Student: The target is a minor tail protein. Its sequence: MGASLYPPPTQGVETTSSGFTIADSTQFSLSSFSARRFNGVVSFQVFLSVLKTISAGSTAPYNLPDVTVGTLPAGWRPSMTQTAIFSTGYADGEADVRSDGTIVLRTTNTYSLRNATDGSGGVADNIILSCTFVQ
The starting design is a 66-residue minibinder: HHEYQQQEYFQFIFEATDQQFRQFYKNYKNKNKKGKKKFGRKIRKRFRRQFLRLLRLLLQAQQQQQ

Modelled complex:
């Protein structure tokens, strides 16, 4: 059994797992956050739990309302709005990561973000959301 | 400038994209056993698009230097 001869760079790579804040703790809870930065290139991933159902629109184009999920820590934000990827395993789409660090869910494939305990049926959704960007 | 760090940027971005994709697929696999191929293609396409966009930015930065 051999080890990799070409690991990813570790020198000059900064990491954090703290400083992400939830916008509305009645709608989301933070399951985990991690980020890495290499010379102004940031990569992050956040897992959230959906605490209250957020319904997709009933008329075309069936988008979610704009939903702010949270804010990246200072120093880990882009200089201009970036497009992040998110998924619950049922709903998937894109989100904005704004220069003030706020993350806003924008589009879905017409599926709601669900929580079974609020009477919507099914299991509570988790959101995985990530982006890699140049600051 | 950026030319002496291009290989390191590529390695960082590639690993980051690959790790993120693996986590998305793992999360999907655990929740939805039907339609795994269709979901995997859609998510892979999103991550490929992100990766290619980042490569274009690196190439543009290099061209702007010379």
């Amino acid at each position: 059994m051999g080890a990799s001869l070409y690991p990813p760079p570790t020198q000059g790579v900064e990491t954090t797992s703290s400083g992400f804040t939830i916008a509305d703790s009645t709608q989301f809870s933070l399951s985990s956050f991690s980020a890495r930065r290499f010379n102004g290139v940031v990569s992050f991933q956040v897992f959230l739990s959906v605490l209250k159902t957020i319904s997709a629109g009933s008329t075309a184009p069936y988008n979610l309302p704009d939903v702010t999920v949270g804010t990246l820590p200072a120093g880990w934000r882009p200089s201009m709005t970036q497009t992040a990827i998110f998924s619950t395993g049922y709903a998937d789409g894109e989100a904005d990561v704004r220069s003030d660090g706020t993350i806003v869910l924008r589009t879905t494939n017409t599926y709601s973000l669900r929580n079974a305990t609020d009477g919507s049926g099914g299991v509570a959704d988790n959101i995985i959301l990530s982006c890699t960007f140049v600051q | 400038h950026h030319e002496y760090q291009q290989q390191e940027y590529f390695q960082f971005i590639f690993e980051a994209t690959d790790q993120q994709f693996r986590q998305f697929y793992k999360n999907y696999k655990n929740k939805n056993k039907k339609g795994k191929k269709k979901f995997g293609r859609k998510i892979r396409k999103r991550f490929r698009r992100q990766f290619l966009r980042l490569l274009r930015l690196l190439l543009q930065a290099q061209q702007q230097q010379q």
What site does it cover?

Tutor: Its two helices lie against the target's strands and neighboring loops. Everything said here about structures and binding comes from computational prediction, not measurement.

Student: What does E15L+K42R do to the binder?

Tutor: The predicted effect is positive, and this mutant becomes the reference. In helix 2, K42 only grazes target D92, whereas R42 forms a salt bridge with it. In helix 1, L15 still touches target P8 but gives up glutamate's bridge to target R36. Either mutation could be responsible.

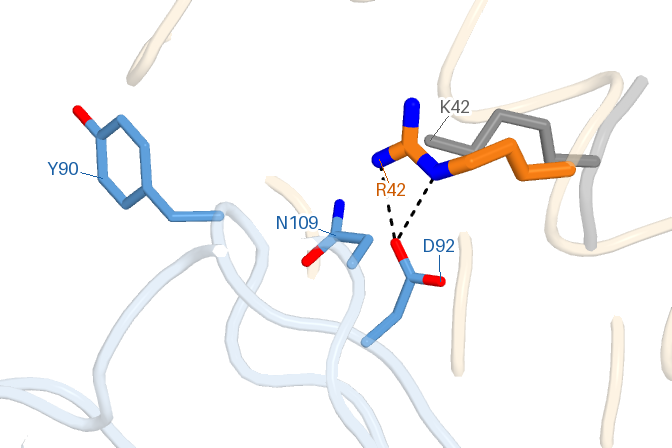
K42R near target Y90, D92 and N109, with the old side chain gray, the new orange and target residues blue. The close-ups each come from a single predicted structure, whose polar contacts are dashed; only those that persist from model to model count as bonds in the text.

Student: And E8P+F12N+A16G?

Tutor: A large predicted loss, with no reliable placement on the target. F12 normally nestles among target P9, R36, R37, F38, V41 and S43. Asparagine probably cannot fill that space, and proline and glycine may also destabilize helix 1.

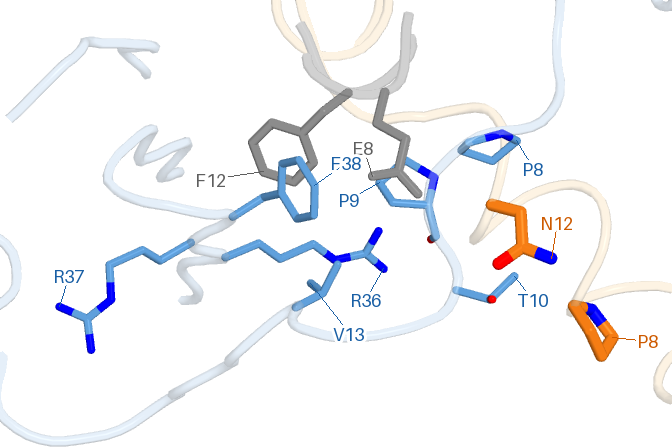
F12N and E8P, laid onto the reference pose, near target P9, R36 and F38.

Student: What about E8Q+F24M?

Tutor: Predicted binding is essentially unchanged, so the reference stays. Q8 keeps glutamate's contacts. M24, in helix 1, still covers target I85, F86, S87 and I128, suggesting that an aromatic ring is dispensable there.

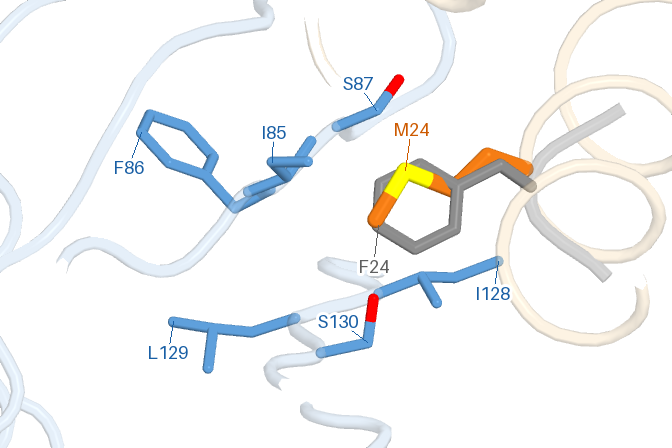
F24M beside target I85, S87 and I128.

Student: How does Y9F+F47M fare?

Tutor: It is predicted to weaken binding. Lacking tyrosine's hydroxyl, F9 in helix 1 loses the hydrogen bonds to target N39, a plausible cause. M47 in helix 2 still rests on target I85, though it may also contribute.

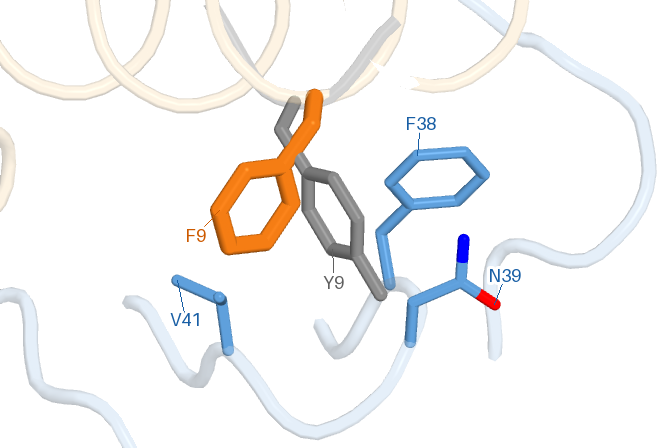
Y9F beside target F38, N39 and V41.

Student: What happens with R42Y+R46D?

Tutor: The predicted effect is strongly negative, and no dependable pose emerges. Both arginines bridge to target D92 in the reference, and R46 also reaches target E94. Aspartate would likely be repelled by this acidic patch.

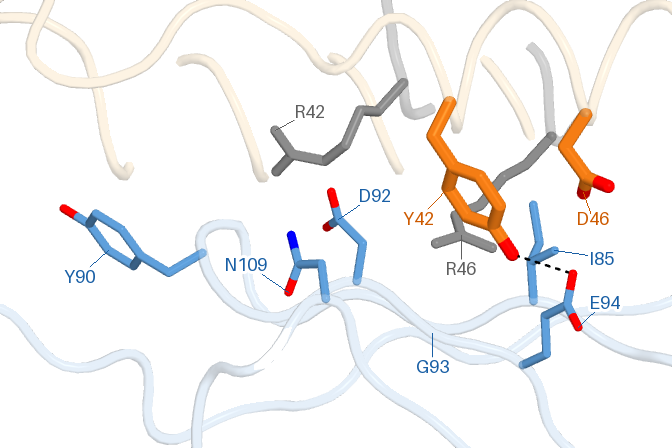
R46D and R42Y near target D92 and E94.

Student: And E8R+F14L?

Tutor: The predicted effect is neutral, and neither mutation is kept. R8 still leans on target F38 despite the reversed charge, while position 14 has no lasting target contact before or after.

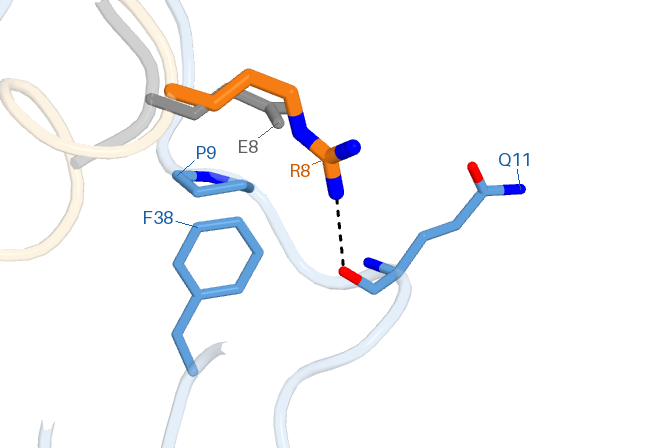
E8R near target P9, Q11 and F38.

Student: What comes of F24Y+N27L+R42L?

Tutor: A large predicted loss. Y24 adds hydrogen bonds to target I85 and S130, and L27 extends its packing to target S87 and T88. However, L42 cannot bridge to target D92, and binder R46 loses its bridge to target E94. The lost charge pairing may outweigh the additions.

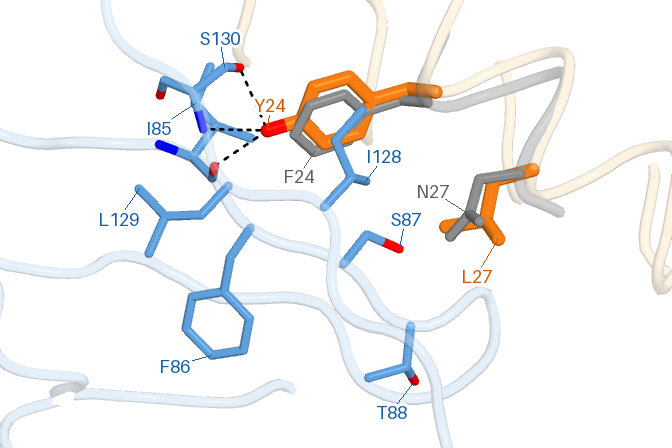
F24Y and N27L near target I85, T88 and S130.

Student: What about L15A+A16L+Q20E?

Tutor: This is predicted to weaken binding greatly. A15 keeps target P8, and the bulkier L16 reaches target P8, R36 and S43. E20, also in helix 1, retains hydrogen bonds to target S43 and T132 but loses those to the backbone of target F44 and C131. Unlike glutamine, charged glutamate cannot donate hydrogen bonds, which may matter here.

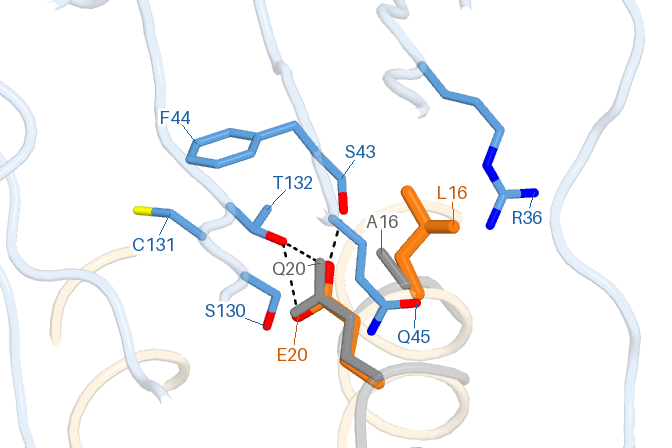
Q20E and A16L near target S43, F44, C131 and T132.

Student: And F24L+I43Y?

Tutor: The predicted loss is large, leaving the binder without a convincing pose. Leucine shrinks the side chain lying against target I85 and I128, while tyrosine may crowd target D92, which I43 touches. Their effects cannot be separated.

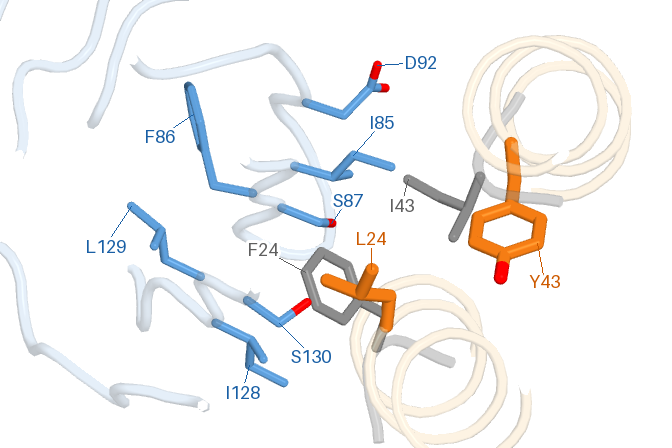
F24L and I43Y near target I85, D92 and I128.

Student: How does F14Y+R42K+Q50E compare?

Tutor: Its predicted effect is strongly negative. Y14 stays off the interface, and K42 still bridges to target D92. In helix 2, E50 loses glutamine's packing on target I85 and its hydrogen bond to the backbone of target T132. Again, replacing an amide with an acid may be costly.

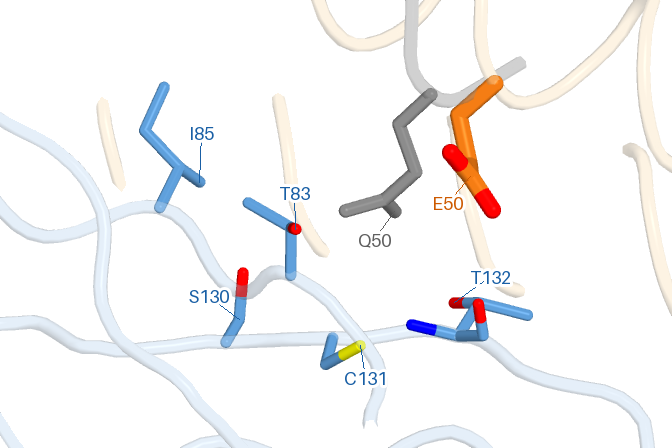
Q50E near target T83, I85 and T132.

Student: What does Y4F+F12L do?

Tutor: It gives a predicted loss. F4 lets go of target Y6, and L12 retains only target F38 from phenylalanine's broad footprint. Leucine seems too small to span this patch.

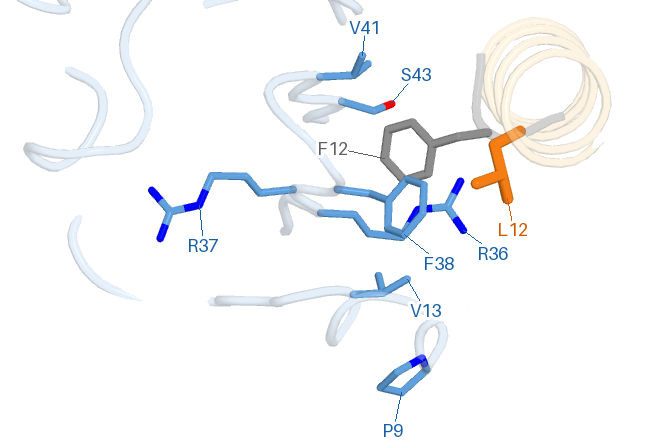
F12L near target R36, F38 and V41.

Student: And Y9N+F24I+Y25V?

Tutor: It is predicted to strengthen binding and becomes the reference. N9 packs less widely than tyrosine but still hydrogen-bonds to target N39. I24 keeps only target I128, and position 25 remains off the interface. The binder's loop trades contacts: Y28 leaves target G89 and K31 loses its bond to target T88, while K29 forms a backbone-to-backbone hydrogen bond with target G89 and N30 meets target Y90. That rearrangement may explain the gain, but no single mutation can be credited.

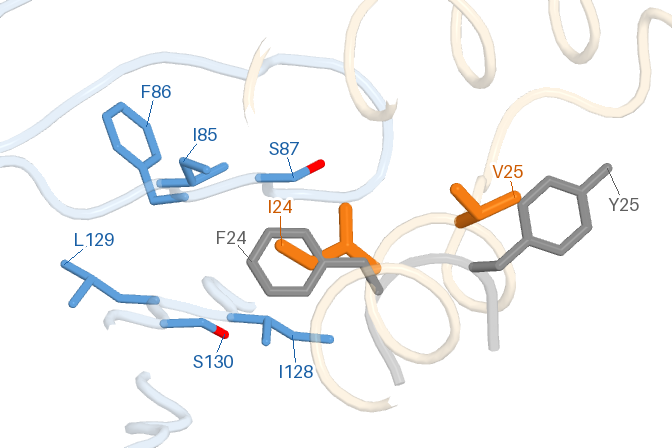
F24I and Y25V with target I85, S87 and I128.

Student: What about L15Q+A61K?

Tutor: There is no appreciable predicted change, so the reference stands. Q15 still touches target P8 and adds a hydrogen bond to target R36. K61 merely brushes target N39, where alanine has no contact.

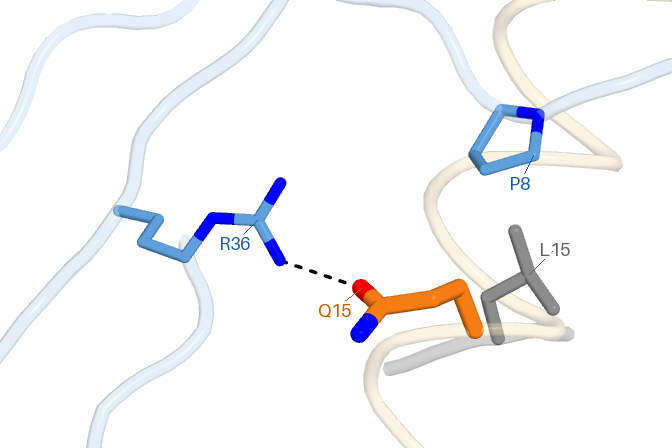
L15Q beside target P8 and R36.

Student: And I43Q+Q63L?

Tutor: Predicted binding stays level, and neither is carried forward. Q43 swaps packing against target D92 for a hydrogen bond, perhaps offset by binder R46 losing its bridge to target E94. Position 63 stays clear of the target.

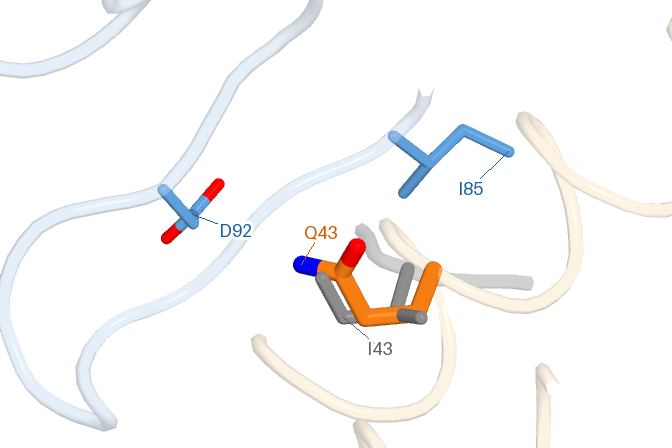
I43Q beside target I85 and D92.

Student: How does Q20N+I43Q+L57A fare?

Tutor: The predicted effect is neutral, leaving the reference in place. The shorter N20 loses the bonds to the target's backbone but hydrogen-bonds to target S43, Q45 and T132, so another amide appears acceptable. Q43 again bonds to target D92, and A57 newly touches target V134.

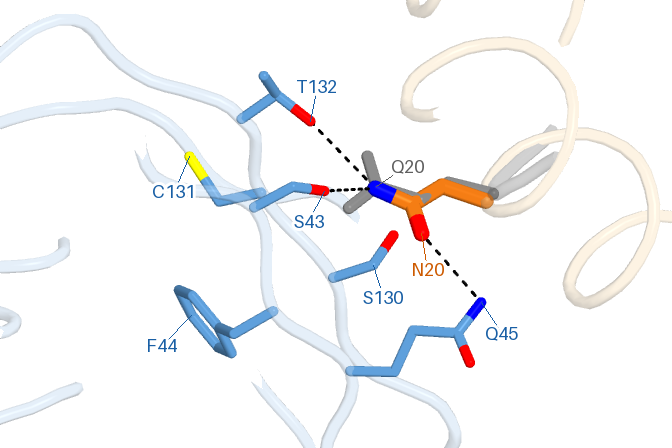
Q20N near target S43, Q45 and T132.

Student: What happens with F12I+N27M?

Tutor: A large predicted loss, with no trustworthy pose. Branched isoleucine probably cannot reproduce the flat ring's fit against target R36, R37, F38 and V41. Replacing N27, which touches target I128, may contribute too.

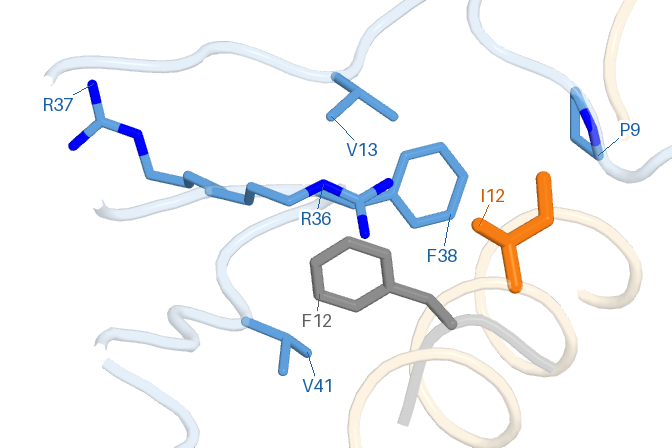
F12I, laid onto the reference pose, near target R36, F38 and V41.

Student: And Q20R+R46H?

Tutor: These are predicted to weaken binding sharply, and the binder's placement becomes uncertain. Arginine may be too long for Q20's niche by target S43 and T132. Histidine, short and mostly uncharged, is unlikely to replace R46's bridges to target D92 and E94.

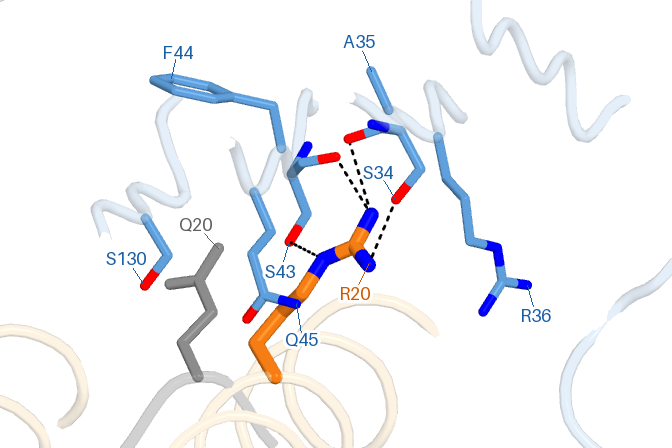
Q20R near target S43, F44 and Q45.

Student: Which design is best overall?

Tutor: The one carrying E15L+K42R and Y9N+F24I+Y25V, a predicted gain over the start with a confidently modelled interface. Its sequence: HHEYQQQENFQFIFLATDQQFRQIVKNYKNKNKKGKKKFGRRIRKRFRRQFLRLLRLLLQAQQQQQ

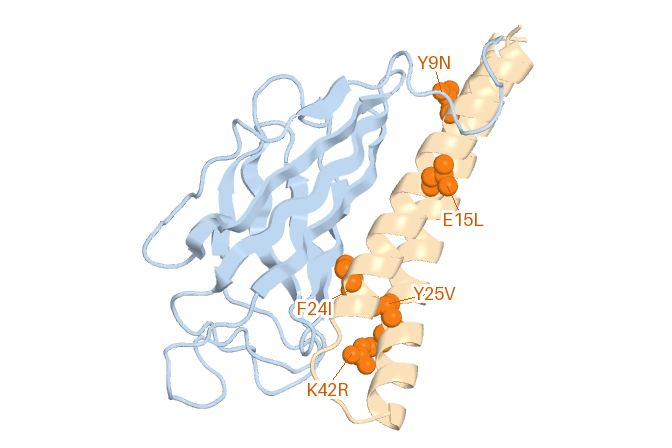
The final complex, with the target pale blue, the binder pale orange and side chains that differ from the start as orange spheres.

Student: What does this target want from a binder?

Tutor: Every mutant combines mutations, so the lessons are inferences. On helix 1, the predictions favor phenylalanine at 12 against the patch around target F38, an amide at 20 by target S43 and T132, and a side chain at 9 that can hydrogen-bond to target N39. On helix 2, they favor arginines at 42 and 46 facing the acidic patch of target D92 and E94, and glutamine at 50 to bond with the target's backbone.

Binder positions 8 and 15 allow some variety. Position 24 depends on context: isoleucine and methionine are accommodated, while leucine and tyrosine appear only in mutants with predicted losses. The predictions argue against shrinking F12, putting a charge at 20 or an acid at 50, removing positive charge at 42 or 46, and placing helix breakers in helix 1.